# Antibody substitutions against UPF0235 protein KF871_15505

The target is the bacterial UPF0235 protein KF871_15505: MDVLVKPNAKTSELSDNGDGTWTARIAAPPVDGKANEALIALVAKHFGCAKSRVTIKSGASGRRKRLVVEDGG

The starting antibody Fv, numbered sequentially along each chain: VH: EVQLVESGGGLVQPGGSLRLSCAASGYSFSDDRINWVRQAPGKGLEWMGWIDPDDGDTIYADSVKGRFTFSLDTSKSTAYLQMNSLRAEDTAVYYCARTGDFTYLDYWGQGTLVTVSS VL: DIQMTQSPSSLSASVGDRVTITCKASQNIDNVLAWYQQKPGKAPKALIYSASKLESGVPYRFSGSGSGTDFTLTISSLQPEDFATYYCQQSDSPLSTFGQGTKVEIK

Predicted structure:
Amino acid sequence: MDVLVKPNAKTSELSDNGDGTWTARIAAPPVDGKANEALIALVAKHFGCAKSRVTIKSGASGRRKRLVVEDGG
Amino acid sequence: EVQLVESGGGLVQPGGSLRLSCAASGYSFSDDRINWVRQAPGKGLEWMGWIDPDDGDTIYADSVKGRFTFSLDTSKSTAYLQMNSLRAEDTAVYYCARTGDFTYLDYWGQGTLVTVSS
Amino acid sequence: DIQMTQSPSSLSASVGDRVTITCKASQNIDNVLAWYQQKPGKAPKALIYSASKLESGVPYRFSGSGSGTDFTLTISSLQPEDFATYYCQQSDSPLSTFGQGTKVEIK
Repeated sequence: MDVLVKPNAKTSELSDNGDGTWTARIAAPPVDGKANEALIALVAKHFGCAKSRVTIKSGASGRRKRLVVEDGG
Repeated sequence: EVQLVESGGGLVQPGGSLRLSCAASGYSFSDDRINWVRQAPGKGLEWMGWIDPDDGDTIYADSVKGRFTFSLDTSKSTAYLQMNSLRAEDTAVYYCARTGDFTYLDYWGQGTLVTVSS
Repeated sequence: DIQMTQSPSSLSASVGDRVTITCKASQNIDNVLAWYQQKPGKAPKALIYSASKLESGVPYRFSGSGSGTDFTLTISSLQPEDFATYYCQQSDSPLSTFGQGTKVEIK
């Protein structure tokens, strides 16, 4: 899933844009470790899965990220 | 190419109002927050806040909260700064600037001058 | 609010000099700091982001370092086009702030 991250938001929210991309508003500073951890938690909560099923494949240091959510395999 | 162009600056009396425009082009307008930054003559940069064109959310610096309002016309890819109850200390060049992919202001407009004087 | 204090407020230097400008945050901002250059009558231009990463097209004589509260912009060999005012900016907080600026003038 391709995600555009917007840190320092008032609340955390994941939105499906309907075109294969997603927007993640993160109530966390734009510090890679903090923002990435919050993003993983938000995506895991949205899909009802463990955080270990969510991996950031690319864009770890930028706002544009590709994530993979593993099916219970 | 990404461009931001401010307009609407001019001379206004104390207590007056003025609306500035920031026309954006060359990128997907909803992707990036638009920041407003002002600079009084001979002084440093002052961050005023941002508006998110995707959902209209805003954050204001304390110095402008209450008197200034950010807004959008997404059909024109334009952000607005409405300034009310203007004071002499609001005299400044006003810039709009885009929050880039690495959370810094990567593109800036040329600025528009607002002079508040009797 | 996070206060950003730059030192010095101004300096005079000659072409070829090594120039060092510091920026101190009133609290930990990790590496969420950018440096900007502004020439008279022009908009600011980004030089450094994430404290130490060079913006595309910026000459290698510019470098940034630091984390936490203490940050440095260095110009290894000052050129005529580098006479400008330099600003740091933190964006760790939702309320972003600039330093007061450092004017670099020709000696």

All structures and binding effects described here come from prediction rather than measurement.

## 1. Light S91Y

Light Ser91, in CDR-L3, makes a backbone hydrogen bond to target Asn8. The binder with S91Y is predicted to be a stronger hit than the starting design and becomes the reference, the best design so far.

Light Tyr91 keeps the bond and lies against target Pro30, a ring-on-ring contact that may explain the gain. Nearby, heavy Thr99 gains a backbone hydrogen bond to target Arg63 and heavy Thr103 reaches target Pro7, while heavy Asp101 loses its salt bridge to that arginine.

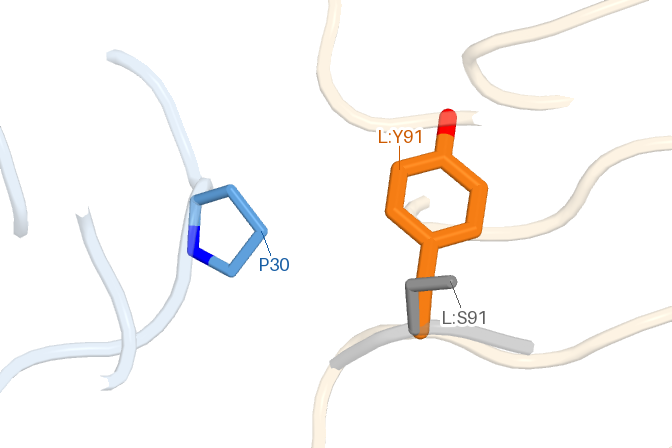
Light S91Y, with the old side chain in gray, the new one in orange and target Pro30 in blue. Each close-up shows one of several predicted models, with close polar atoms joined by dashes; the text goes by what most predictions agree on, which may be fewer bonds.

## 2. Heavy D32Y and heavy T103L

Heavy Asp32, in CDR-H1, forms a salt bridge with target Arg63, and heavy Thr103, in CDR-H3, touches target Pro7, Pro30 and Arg63. The mutant's predicted affinity comes out far behind the reference, so neither substitution is kept.

Heavy Leu103 touches the same residues, while heavy Tyr32 rests on target Arg63 and hydrogen-bonds to target Arg64. Light Tyr91 loses its bond to target Asn8. The missing charge pair plausibly contributes, but this mutant cannot separate the substitutions.

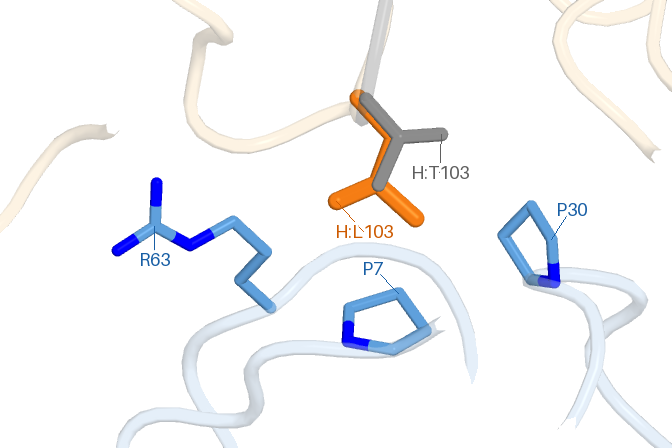
Heavy T103L with target Pro7, Pro30 and Arg63.

## 3. Heavy F102Y

Heavy Phe102, in CDR-H3, covers Ser61 and Gly62 in a target loop. Modelled engagement of the target persists essentially unchanged with F102Y, and the reference stays.

Tyrosine covers the same residues. The ring probably supplies the contact, with the added hydroxyl finding no partner on the target.

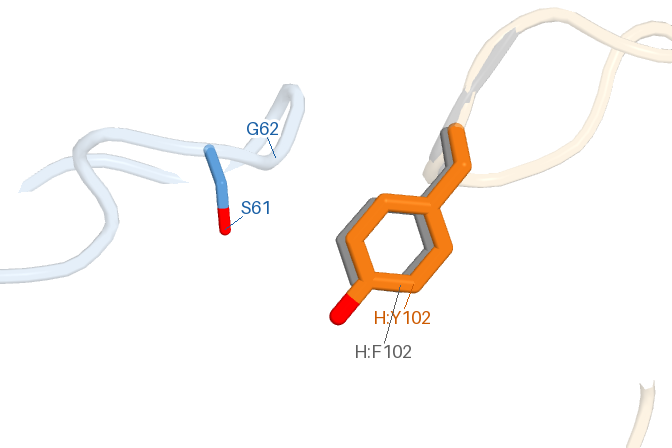
Heavy F102Y with target Ser61 and Gly62.

## 4. Heavy D31G

Heavy Asp31, in CDR-H1, touches target Leu4, makes a backbone hydrogen bond to target Arg63 and pairs with target Arg64. Introducing D31G lowers predicted affinity, so aspartate remains.

Glycine retains only the backbone bond. Neighbouring contacts shift, and heavy Asp32 picks up target Arg64, but this apparently does not replace the lost packing and charge.

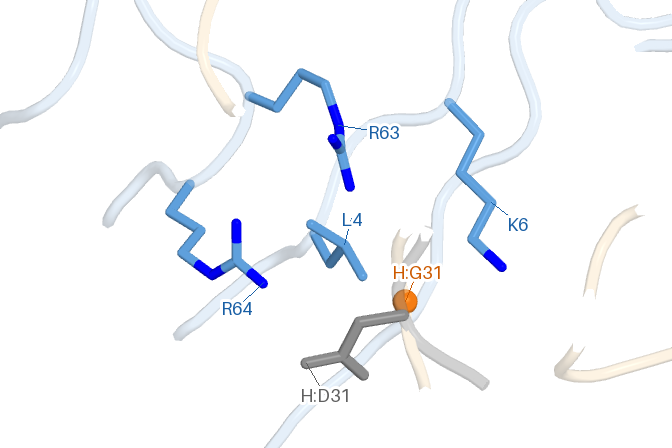
Heavy D31G with target Leu4, Lys6, Arg63 and Arg64.

## 5. Light D92Y

Light Asp92, in CDR-L3, meets the target only through a backbone hydrogen bond to Asn8. The D92Y substitution greatly boosts predicted affinity, and this mutant becomes the reference.

Light Tyr92 preserves that bond, packs against target Pro29 and Val31, and hydrogen-bonds to Lys34 in a target helix. The likely benefit is that it covers a nonpolar patch that the short, charged aspartate leaves unused.

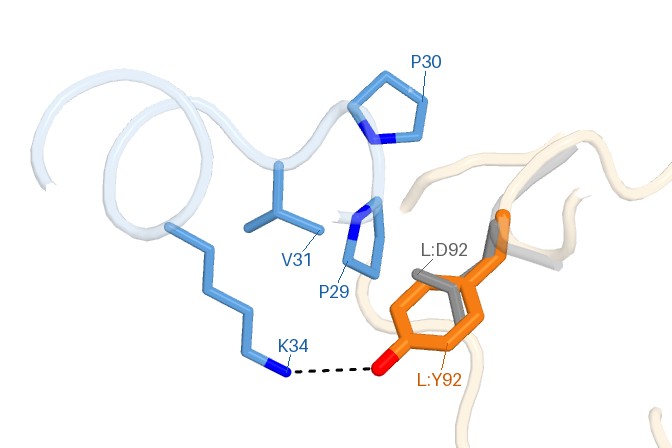
Light D92Y with target Pro29, Pro30, Val31 and Lys34.

## 6. Heavy T103D and light Y92R

Heavy Thr103 sits among target Pro7, Pro30 and Arg63, while light Tyr92 contacts target Asn8, Pro29, Val31 and Lys34. The binder with both substitutions is a stronger predicted hit than the reference and replaces it.

Heavy Asp103 keeps the threonine's contacts, and its charge may suit the nearby target Arg63, although no salt bridge appears. Light Arg92 preserves the backbone bond and nonpolar packing, but brings positive charge close to target Lys34, which loses its salt bridge with light Asp30. These contacts do not readily explain the gain, and neither substitution can be credited alone.

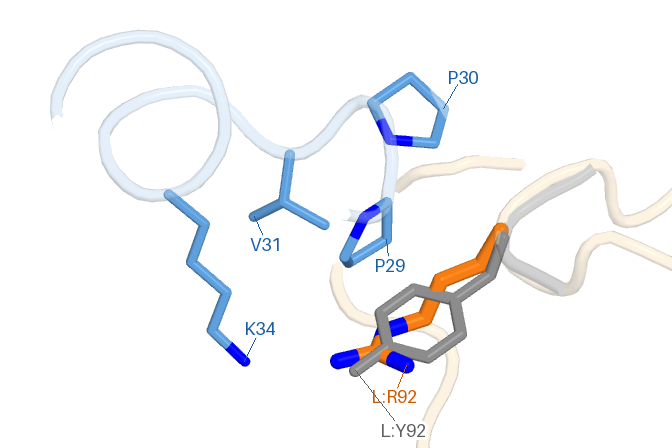
Light Y92R with target Pro29, Pro30, Val31 and Lys34.

## 7. Heavy R33I and light D30Y

Heavy Arg33, in CDR-H1, lies against target Lys6 and hydrogen-bonds to the backbone of target Pro7. Light Asp30, in CDR-L1, touches target Val31. Set against the reference, the mutant's computed affinity comes out far behind, and both substitutions are dropped.

Light Tyr30 touches target Val31 and Lys34, but heavy Ile33 makes no lasting contact with the target. Losing the arginine's reach and hydrogen bond is a likely cost, though the tyrosine could also contribute.

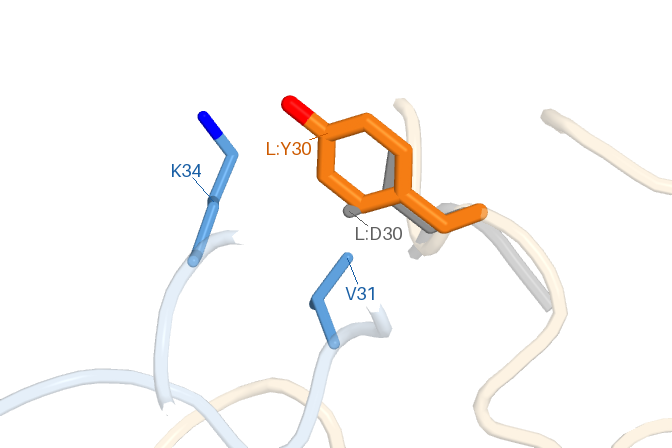
Light D30Y with target Val31 and Lys34.

## 8. Heavy F102Y and light Y91G

Heavy Phe102 covers target Ser61 and Gly62. In the current reference, light Tyr91 has only its backbone bond to target Asn8 as a steady contact. Predicted engagement wanes with this pair, and the reference stands.

Both new residues preserve those contacts, while target Arg63 trades packing against heavy Asp103 for a salt bridge with heavy Asp101. Since F102Y alone is neutral in an earlier background, suspicion falls on the glycine.

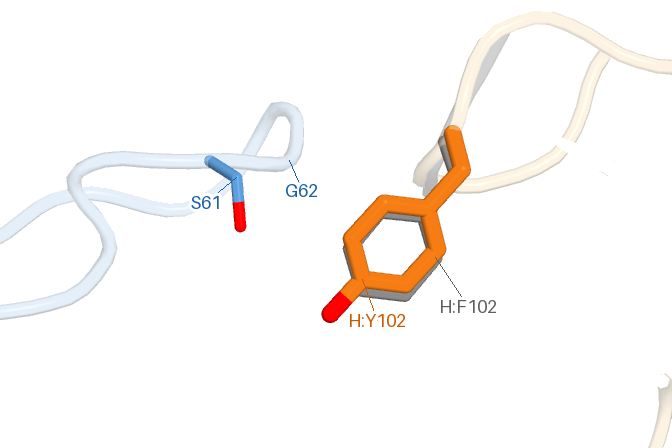
Heavy F102Y beside target Ser61 and Gly62.

## 9. Heavy D54W

Heavy Asp54, in CDR-H2, forms a salt bridge with Arg25 on a target strand. Introducing D54W keeps predicted affinity about level, and the substitution is not carried forward.

Tryptophan spreads over target Ser15, Thr23 and Arg25, hydrogen-bonding to the threonine, while heavy Asp57 gains a salt bridge to the arginine. These additions seem to offset the lost charge pair.

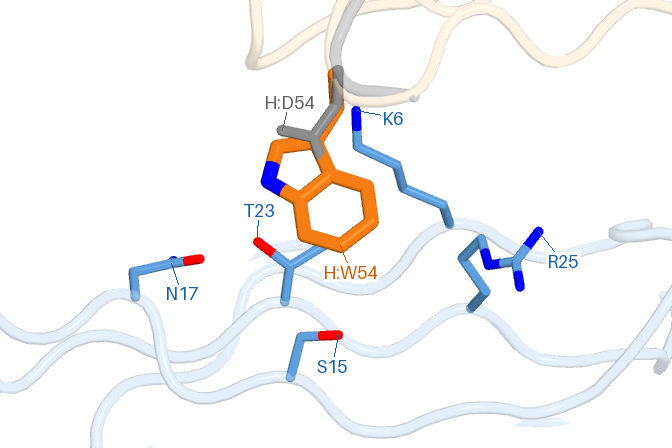
Heavy D54W with target Lys6, Ser15, Asn17, Thr23 and Arg25.

## 10. Heavy D54N

Heavy Asp54, still paired with target Arg25, now becomes its neutral amide counterpart. The D54N substitution compromises predicted affinity and is set aside.

Asparagine replaces the salt bridge with a hydrogen bond. Its shape is nearly that of aspartate, so the charge probably matters here, and it lacks the broad surface with which tryptophan appears to compensate.

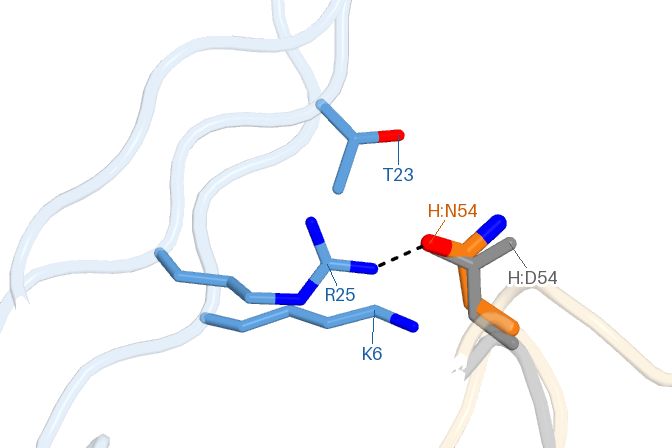
Heavy D54N with target Lys6, Thr23 and Arg25.

## 11. Heavy D32Y

Heavy Asp32, the salt-bridge partner of target Arg63, is now changed on its own. The binder with D32Y is predicted to be a weaker hit than the reference, which is retained.

Tyrosine again rests on target Arg63 and hydrogen-bonds to target Arg64, apparently a poor exchange for the charge pair. The larger loss in mutant 2 suggests an added cost from heavy T103L, although the backgrounds differ.

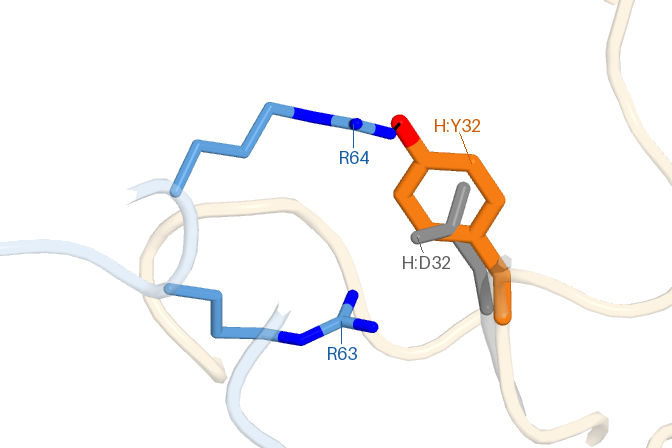
Heavy D32Y with target Arg63 and Arg64.

## 12. Heavy D103Y and light D30W

Heavy Asp103 contacts target Pro7, Pro30 and Arg63, and light Asp30 touches target Val31. In predicted affinity this mutant falls far behind the reference, and neither substitution is kept.

Heavy Tyr103 adds hydrogen bonds to the backbone of target Gly62 and Arg63, and light Trp30 extends to target Pro29 and Lys34. However, heavy Thr99 and Gly100 lose their backbone bonds to target Arg63, and light Arg92 leaves target Pro29. Either large ring may displace interactions worth more than those it adds.

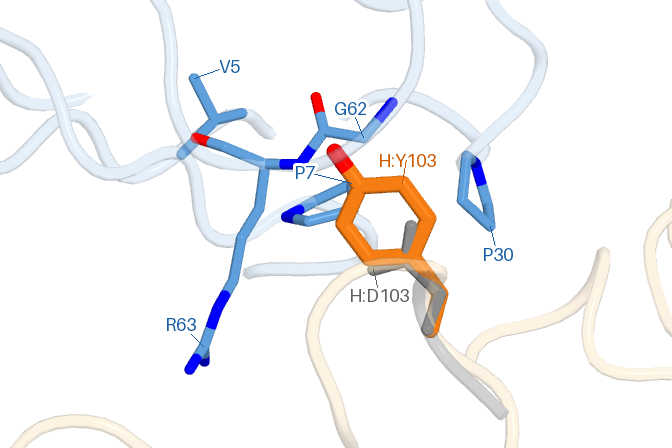
Heavy D103Y with target Val5, Pro7, Pro30, Gly62 and Arg63.

## 13. Light Y91G

Light Tyr91, with its backbone bond to target Asn8, is the only residue changed here. Modelled engagement wanes with Y91G, so tyrosine stays.

Glycine keeps the bond, and the contacts do not explain the loss. Tyrosine outperforms both serine and glycine, perhaps because its bulk supports the shape of CDR-L3.

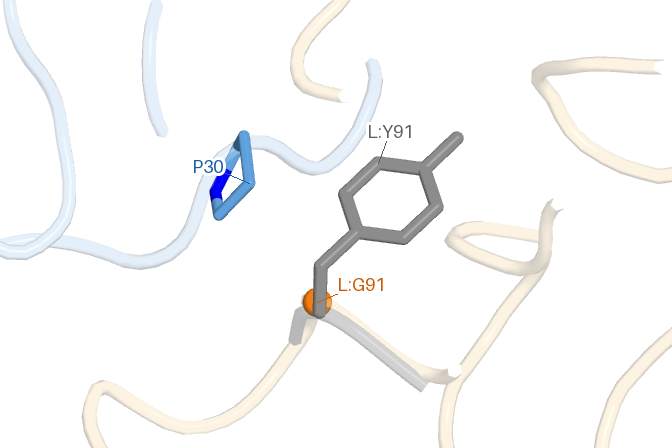
Light Y91G with target Pro30.

## 14. Heavy R33F

Heavy Arg33 packs against target Lys6 and hydrogen-bonds to the backbone of target Pro7. Introducing R33F lowers computed affinity, leaving the reference in place.

Phenylalanine keeps the packing, but its ring cannot donate the hydrogen bond. That loss seems to outweigh new contacts from heavy Asp52 to target Arg25 and from heavy Ile59 to target Lys10. Isoleucine loses the same bond in mutant 7.

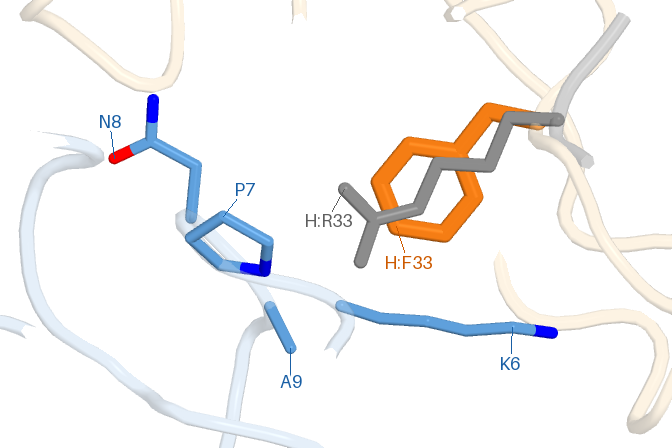
Heavy R33F with target Lys6, Pro7, Asn8 and Ala9.

## 15. Heavy D32Q

Heavy Asp32, paired with target Arg63, gives way to a longer, neutral polar residue. The D32Q substitution compromises predicted affinity and is not adopted.

Glutamine hydrogen-bonds to target Arg63, while heavy Phe102 slips off target Ser61 and heavy Asp101 gains packing against target Arg64. Tyrosine and glutamine both fall short, suggesting that this position needs negative charge.

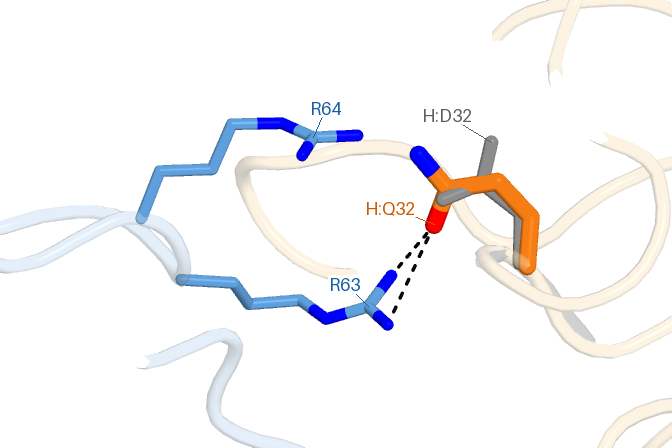
Heavy D32Q with target Arg63 and Arg64.

## What this target wants from a binder

The best design is mutant 6, which carries heavy T103D, light S91Y and light D92R relative to the start and is predicted to bind far better.

Its sequence is: VH: EVQLVESGGGLVQPGGSLRLSCAASGYSFSDDRINWVRQAPGKGLEWMGWIDPDDGDTIYADSVKGRFTFSLDTSKSTAYLQMNSLRAEDTAVYYCARTGDFDYLDYWGQGTLVTVSS VL: DIQMTQSPSSLSASVGDRVTITCKASQNIDNVLAWYQQKPGKAPKALIYSASKLESGVPYRFSGSGSGTDFTLTISSLQPEDFATYYCQQYRSPLSTFGQGTKVEIK

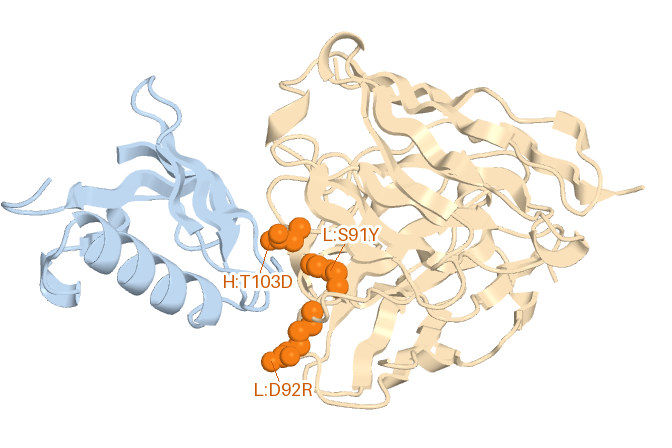
The final complex, with the target in pale blue, the binder in pale orange and the side chains that differ from the start as orange spheres.

The predictions favor an acidic heavy chain facing the target's basic residues. Heavy Asp31 and Asp101 pair with target Arg64, heavy Asp32 with target Arg63, heavy Asp52 with target Lys6, heavy Asp54 and Asp55 with target Arg25, and heavy Asp57 with target Lys10. Single substitutions support the aspartates at heavy 31, 32 and 54, although tryptophan breaks even at 54. Heavy 33 favors arginine, which reaches the target backbone, and heavy 102 accepts phenylalanine or tyrosine.

On the light chain, the predictions favor tyrosine at 91 and a long or aromatic side chain at 92 that covers target Pro29 and Val31, with the backbone bonds to target Asn8 intact. Light Arg92 and heavy Asp103 are supported only as a pair.

The predictions argue against glycine at heavy 31 or light 91, and against neutralizing the heavy chain's salt bridges without compensation. Bulky hydrophobic residues at heavy 103 or light 30 also look unfavorable, though they appear only alongside other substitutions.